The surface covered by the binder is a patch of beta strands and neighbouring loops, mostly near the N-terminal end of the target, a right-handed beta helix domain-containing protein from an Ignavibacteria bacterium. The binder is an 89-residue miniprotein, and each candidate makes substitutions in the working design, the best version so far. All structures here, and all gains, losses and ties, come from computation rather than measurement.

Target sequence: MNAQSTLIVRVIIDRSITLQGVNKTNCVINGSTFVTAGKGIQINNAVTGVTIKRFTVQNFIGLNGNADGGIYAIGGNNNLLIESVIIQNNVGGSGFYANGPVNTVTLDSVVSSGHTSSARGIVIWNGLKENITI

Starting binder: DDLDDVGLRFQVEAVPADTLPAPLPFAVLVRDGDRLWVLVLQPVFDEATGRYPLRARPTEIPDEDAFPEVYERYAAEARAEVERRAAAQ

Co-folded model of the target and the binder:
């Protein structure tokens, strides 16, 4: 399955789910038409057991430090798995940011690249961190 | 569109009127406990406004193997719609 698909939205995850695209190259969450800073995919505070896989998240504008940009895990997002994901070409902010105390974050086959304007690739910060696998 | 039943919300900010619609649907698999969904987000032409609002089309499936079939059904519908609109211009 290699159908191209591009979605110009911001995604908010507010429950323990697996969000899976068809193919990371063709399942694109794109921020290029937003004129304001924000996040591509946001995992709300204290939501655990989230899996995100087979997406490209690109072209988001970050003005609010690491919280803007590609993927933002707000805090307490334990048992987070990100697999086969490309995070690219974001402006400012970060590619992936896991904020606050977290137990178990796995990034498997994740690329965070091509960002501009002093963007950071992967940030896991602010509080106790346990079982981090990249 | 907002899909609170599966803990997933989409934010579409006010975008320029010249935002191009995607030609193919965006499809994701959503697993929520034992339930499995294909969620198709599809720009659909609205004749009243001349715009392409995003429509969410959830389909519950028995297992992941059904995902490509559901996607291809909506993709074929989207391709036919694009072709039909182009012919009408």
């Amino acid at each position: 399955m290699n159908a191209q698909s591009t979605l110009i939205v911001r995604v908010i995850i507010d429950r323990s789910i697996t969000l899976q695209g068809v193919n990371k190259t063709n399942c694109v969450i794109n921020g290029s038409t937003f004129v304001t800073a924000g996040k591509g995919i946001q995992i709300n505070n204290a939501v655990t057991g989230v899996t995100i896989k087979r997406f490209t998240v690109q072209n988001f504008i970050g003005l609010n430090g690491n919280a803007d940009g590609g993927i933002y895990a707000i805090g307490g997002n334990n048992n987070l798995l990100i697999e086969s994901v490309i995070i690219q070409n974001n402006v400012g902010g970060s590619g992936f940011y896991a904020n606050g105390p977290v137990n178990t974050v796995t990034l498997d086959s994740v690329v965070s690249s091509g960002h501009t304007s002093s963007a950071r690739g992967i940030v896991i910060w602010n509080g106790l961190k346990e079982n981090i696998t990249i | 569109d907002d899909l609170d039943d599966v803990g997933l919300r989409f934010q579409v900010e006010a975008v320029p009127a010249d935002t191009l619609p995607a030609p193919l649907p965006f499809a994701v698999l959503v697993r929520d406990g034992d339930r499995l969904w294909v969620l198709v987000l599809q720009p659909v032409f609205d004749e009243a406004t001349g715009r392409y609002p995003l429509r969410a089309r959830p389909t519950e499936i028995p297992d992941e193997d059904a995902f490509p079939e559901v996607y291809e059904r909506y993709a074929a519908e989207a391709r036919a719609e694009v072709e039909r609109r182009a012919a009408a211009q």

Binder E13, in a loop, packs against target F34 and hydrogen-bonds to target T36. What does E13->P do?

Prediction: The modelled interface improves, and this becomes the working design. Proline gives up the hydrogen bond but lies against target I8, T33 and F34. Its compact nonpolar ring probably suits this patch better than a carboxylate.

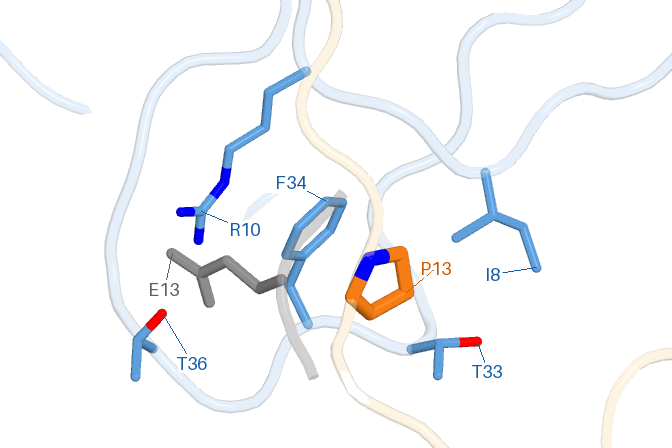
E13->P beside target I8, T33, F34 and T36, with the old side chain gray, the new one orange and target residues blue. These views use one predicted model apiece and draw its polar contacts as dashes; the text counts only contacts that most of the models share.

Binder F26, on strand 2, rests against target S5, T6, L7, C27, V28 and F55, while L41, on strand 3, touches target L7. How does F26->I + L41->Y fare?

Prediction: It ranks far worse and is dropped. Isoleucine keeps only target L7 and F55, and tyrosine finds no steady contact. Lost hydrophobic packing is the likely cause, though either substitution could be responsible.

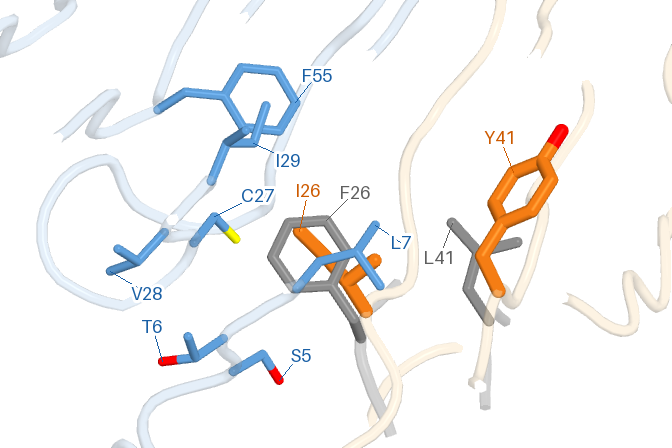
F26->I + L41->Y, with target S5, T6, L7, C27, V28 and F55.

Binder V6, in helix 1, grazes target R15 and I17, and R31, on strand 2, shares a backbone hydrogen bond with target T18. What follows from V6->L + R31->D?

Prediction: Predicted affinity increases, and both are kept. The contacts at these positions are unchanged and do not explain the gain. Replacing a positive charge with a negative one near target R15 might help, but neither substitution is tested alone.

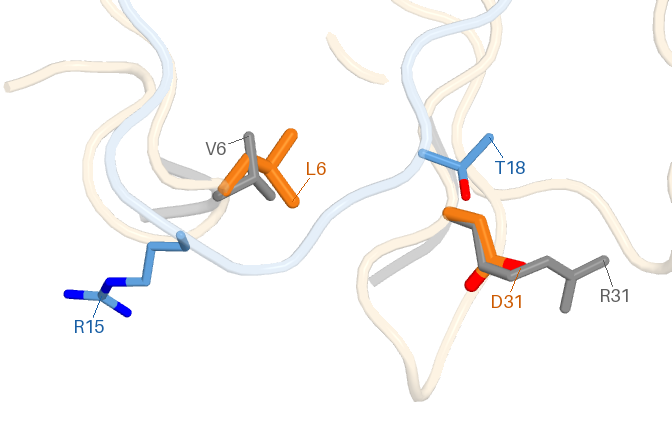
V6->L + R31->D, with target R15 and T18.

Neither binder E47, in a loop, nor A75, in helix 2, touches the target steadily. Does E47->P + A75->R matter?

Prediction: The pair is predicted to be neutral and is not adopted. The new side chains also make no lasting contact, which may be why little changes.

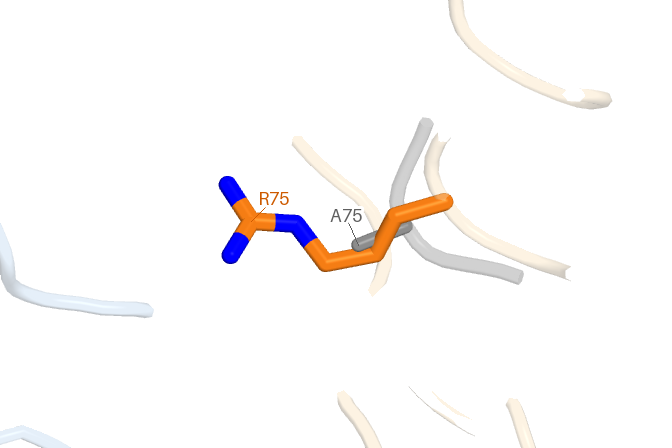
A75->R, with no target residue close enough to draw.

On binder strand 2, V28 packs against target L19 and F55, while L29 touches target Q20 and hydrogen-bonds to its backbone. What is the effect of V28->A + L29->F?

Prediction: The candidate ranks better and becomes the working design. Alanine keeps only target F55, and phenylalanine preserves both interactions with Q20. On binder helix 2, F67 gains target M1 and Y71 gains target A3, though Y71 loses a hydrogen bond to target S5. The pair may let the strand and helix settle more favorably.

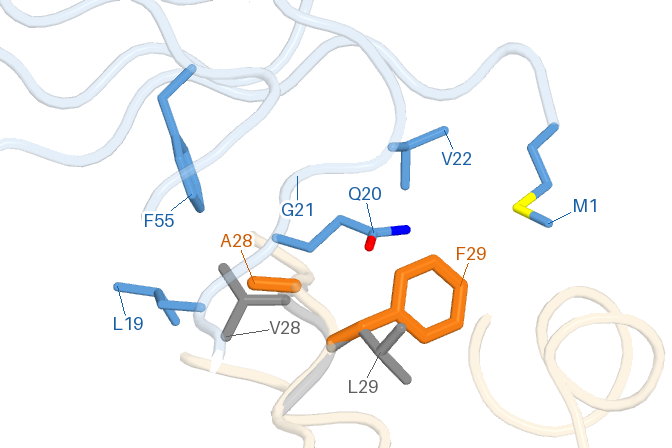
V28->A + L29->F, with target L19, Q20, V22 and F55.

Binder F29 now lies against target Q20, and L54, on strand 4, against target L7. How does F29->M + L54->M compare?

Prediction: The modelled interface deteriorates, so both are discarded. The methionines keep those contacts, M29 adds target V22, and binder E64 forms a salt bridge with target R54. However, binder V15, L20 and P43 lose their packing on target T33, I8 and L7, respectively. Flexible methionines may support the surrounding interface less well.

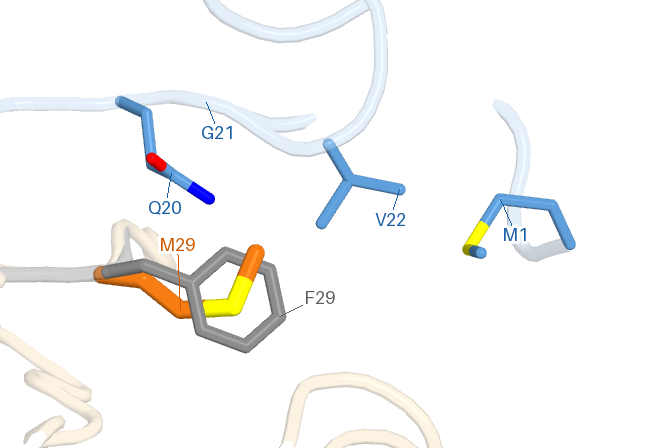
F29->M, with target M1, Q20, G21 and V22.

Binder A27, on strand 2, only brushes target V22 and C27, while F67 packs against target M1 and V22. What happens with A27->E + F67->Y?

Prediction: Predicted affinity decreases, and the working design stands. Glutamate rests on target V22, and tyrosine keeps the old ring's contacts. Placing a charge and a hydroxyl beside nonpolar groups may cost more in lost hydration than it returns.

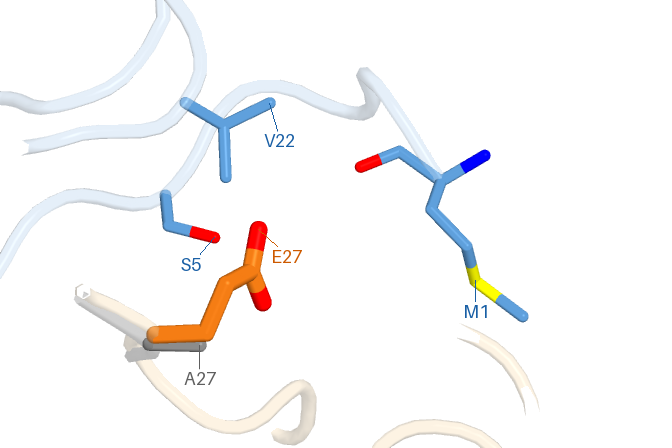
A27->E, with target M1, S5 and V22.

Binder Q11, on strand 1, pairs with the backbone of target R10 and packs against target I12. F67 still touches target M1 and V22. What about Q11->D + F67->R?

Prediction: The pair is predicted to be deleterious and is set aside. Aspartate keeps the backbone bond but loses I12 and forms no salt bridge with R10, perhaps because it is too short. Arginine loses the ring's packing, and either loss could matter.

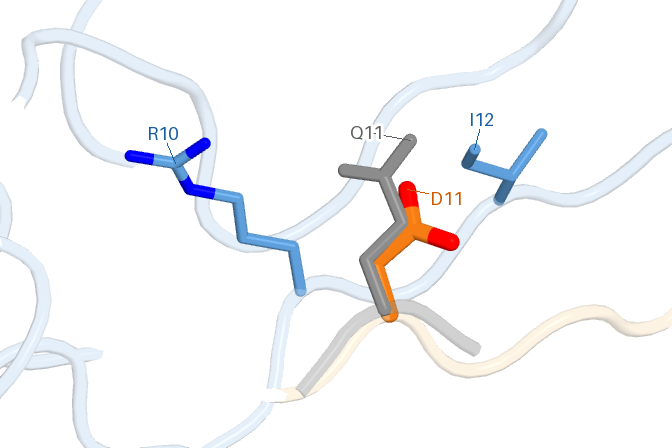
Q11->D, with target R10 and I12.

Binder A75 still has no steady partner on the target. What does A75->R do alone?

Prediction: It ranks worse and is not kept. Arginine now skims target A3 and S5, while binder F67 and Y71 lose target M1 and A3. The long side chain may disturb helix 2 contacts that were absent when it appeared in the neutral pair with E47->P.

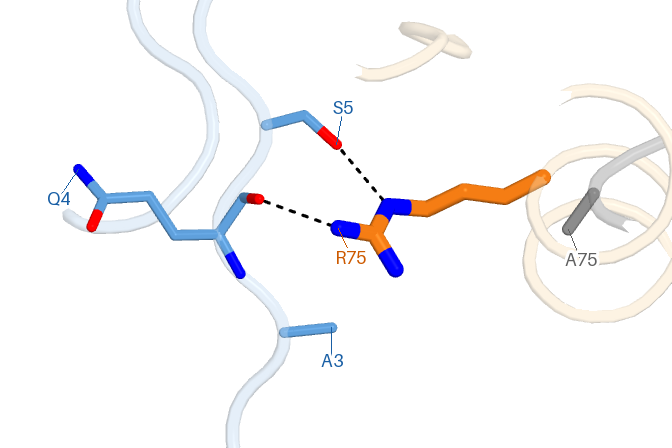
A75->R, with target A3, Q4 and S5.

Binder F10, on strand 1, covers target V9 and V11. How does F10->V fare?

Prediction: Predicted affinity decreases, so phenylalanine stays. Valine reaches target V9 but not V11. Although it favors beta strands, it is probably too small to cover this hydrophobic stretch.

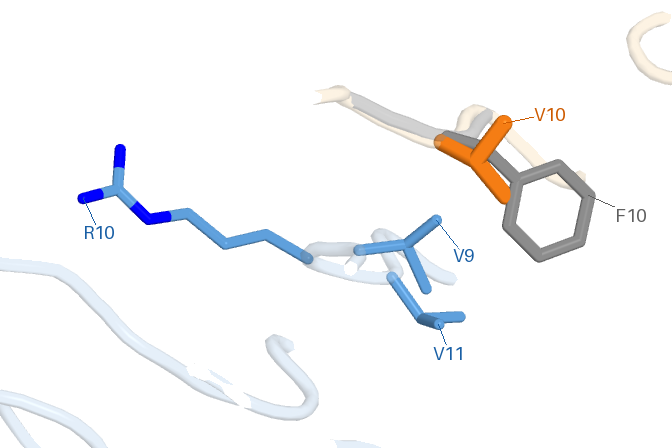
F10->V, with target V9, R10 and V11.

Binder Q11 lies along target R10 and I12, and F26 contacts target S5, T6, L7, C27 and F55. What comes of Q11->E + F26->A?

Prediction: The candidate ranks worse and is dropped. Glutamate keeps glutamine's contacts and adds a salt bridge to R10, but alanine retains only S5 and L7. Removing the ring probably outweighs any benefit from the charge pair.

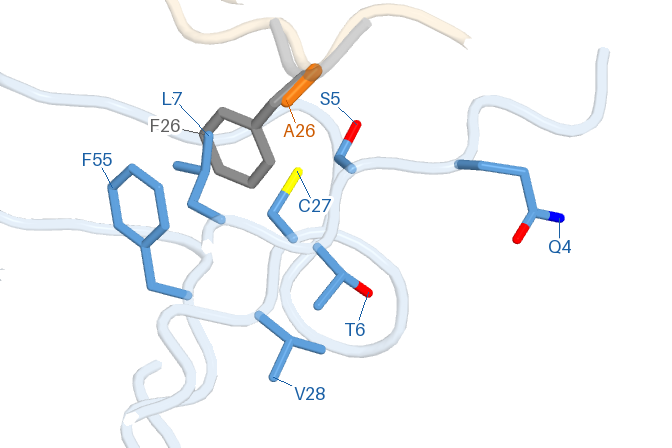
F26->A, with target S5, T6, L7, C27 and F55.

Binder P21, in a loop, packs against target I8, and Q11 still contacts target R10 and I12. What is the result of Q11->E + P21->A?

Prediction: The pair is predicted to be beneficial and is carried forward. Glutamate again forms the salt bridge while holding I12. A21 has no steady contact, but binder A22 now touches target Q4. Both the charge pair and a more pliable loop are plausible contributors.

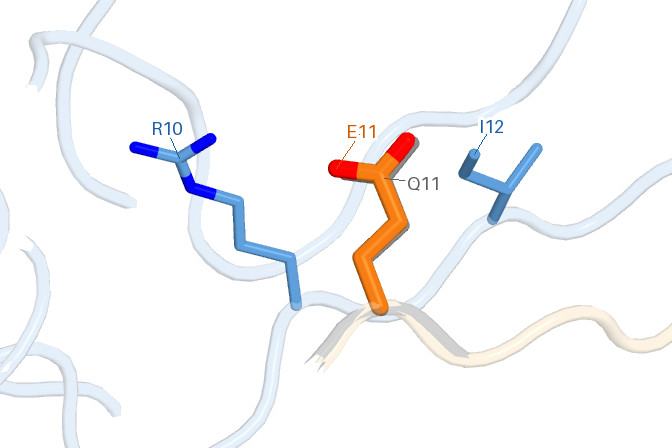
Q11->E, with target R10 and I12.

Binder P23, in the same loop, grazes target Q4, while F26 sits against target S5, T6, L7, C27 and F55. How does P23->Y + F26->A rank?

Prediction: It ranks worse, leaving the working design unchanged. Tyrosine reaches target T6, I8 and T33, but alanine keeps only T6 and L7, and binder P25 loses its backbone bond to target Q4. The new ring apparently cannot make up for these losses.

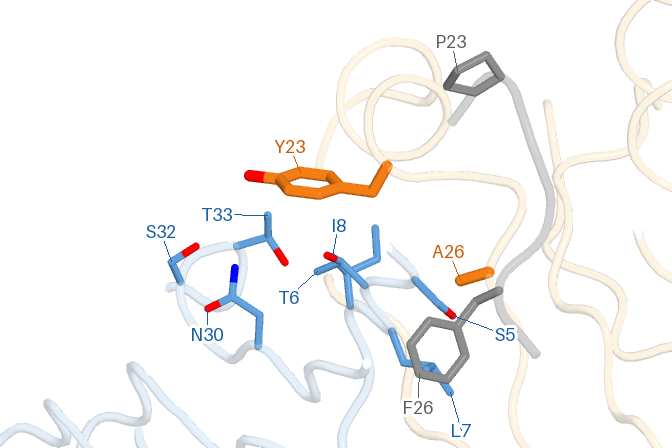
P23->Y + F26->A, with target S5, T6, L7, I8 and T33.

Binder P23 lightly touches target Q4, and its neighbour L24 brushes target N2 and Q4. What does P23->Y + L24->E do?

Prediction: The modelled interface deteriorates, and neither is retained. Both new residues lack steady contacts, and binder A22 and P25 let go of target Q4. The loop may have lost a shape that suits the target's N-terminal segment.

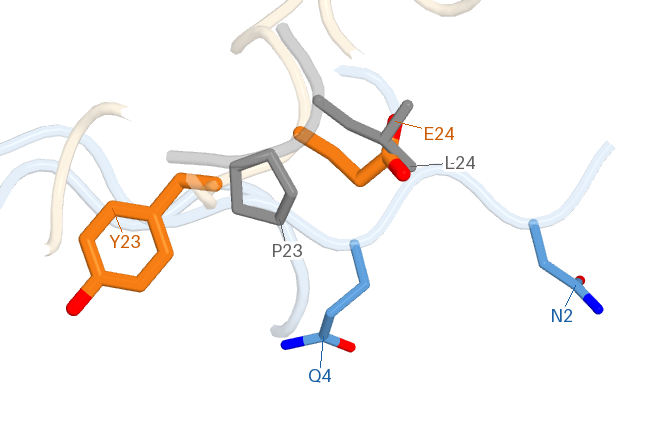
P23->Y + L24->E, with target N2 and Q4.

Binder V12, just beyond strand 1, makes glancing contact with target I8, V9 and F34, as P23 does with target Q4. What follows from V12->R + P23->Y?

Prediction: Predicted affinity decreases, so the pair is discarded. Arginine hydrogen-bonds to the backbone of target I8, tyrosine has no steady partner, and binder V15, L20 and A22 lose their packing. A charge may suit this nonpolar patch poorly, though P23->Y could also be responsible.

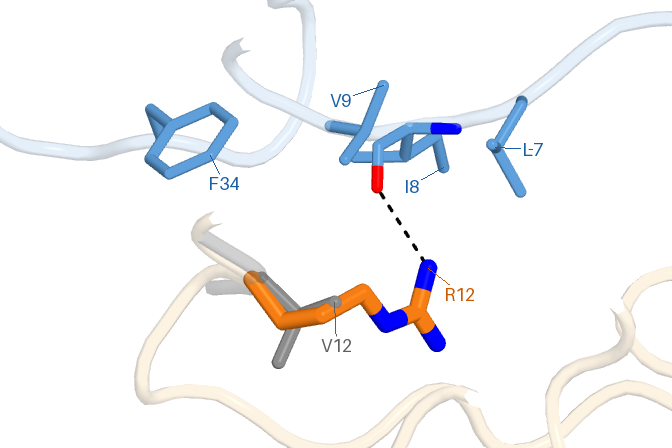
V12->R, with target L7, I8, V9 and F34.

Binder P13 nestles against target I8, T33 and F34. What is the effect of P13->D?

Prediction: It is predicted to be strongly deleterious, and proline stays. Aspartate touches and hydrogen-bonds to T33 but loses I8 and F34. As with the original glutamate, a hydrogen bond seems a poor substitute for proline's packing and rigidity.

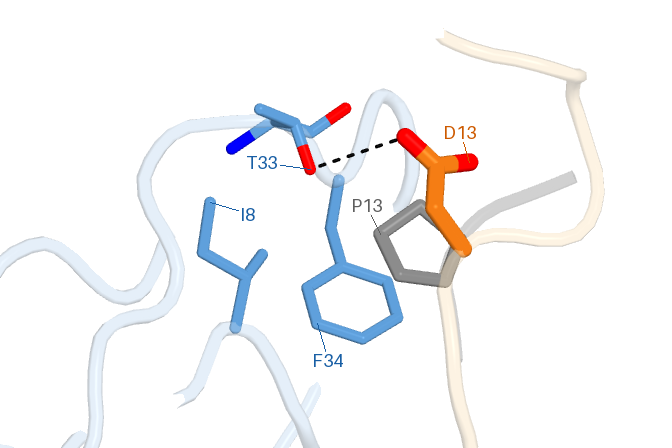
P13->D, with target I8, T33 and F34.

Binder F26 contacts target S5, T6, L7, C27 and F55, whereas E72, in helix 2, has no steady target contact. How does F26->I + E72->P compare?

Prediction: It ranks far worse and is dropped. Isoleucine loses F55 while keeping the other contacts, and binder A22 and P25 lose target Q4. P72 stays off the target but could distort its helix, so the decline cannot be assigned to position 26 alone.

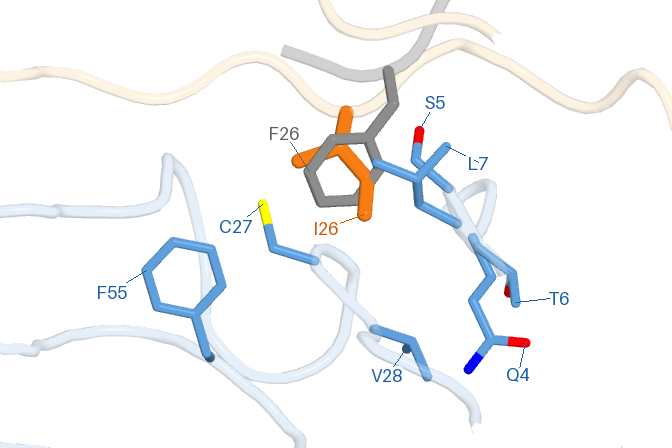
F26->I, with target S5, T6, L7, C27 and F55.

The best design overall carries V6->L + Q11->E + E13->P + P21->A + V28->A + L29->F + R31->D. It ranks far better than the start, and its interface is predicted with confidence.

Final binder: DDLDDLGLRFEVPAVPADTLAAPLPFAAFVDDGDRLWVLVLQPVFDEATGRYPLRARPTEIPDEDAFPEVYERYAAEARAEVERRAAAQ

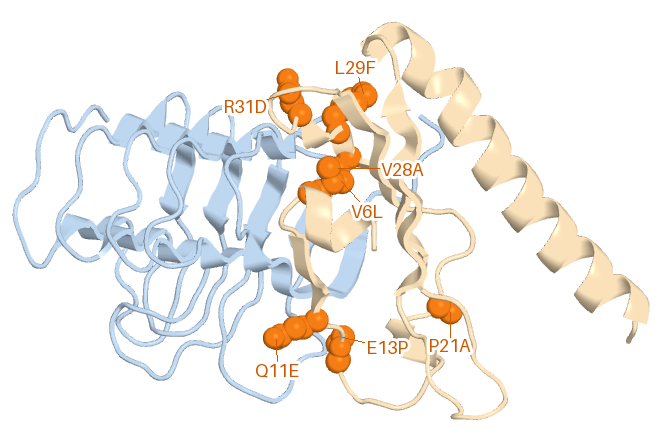
The final complex, with the target pale blue, the binder pale orange and side chains that differ from the start as orange spheres.

For this target, the predictions favor backbone pairing reinforced by nonpolar packing. Binder positions 7, 9 and 11 hydrogen-bond to the backbone of target D14, I12 and R10, and positions 25, 29 and 31 to that of target Q4, Q20 and T18. Single substitutions give the clearest support for proline at binder 13, against target I8, T33 and F34, and for a large hydrophobic ring at binder 10, over target V9 and V11.

Evidence from paired substitutions favors keeping binder F26 against target L7, C27 and F55, since every candidate replacing it ranks worse. It also supports binder E11, long enough to pair with target R10 while touching I12, and binder A28 with F29 near target F55 and Q20. The predictions argue against acidic residues at binder 13, smaller side chains at 10 and 26, and arginine at 75. More tentatively, they discourage tyrosine at 23 and charged residues at 12, 27 and 67, beside the target's nonpolar side chains.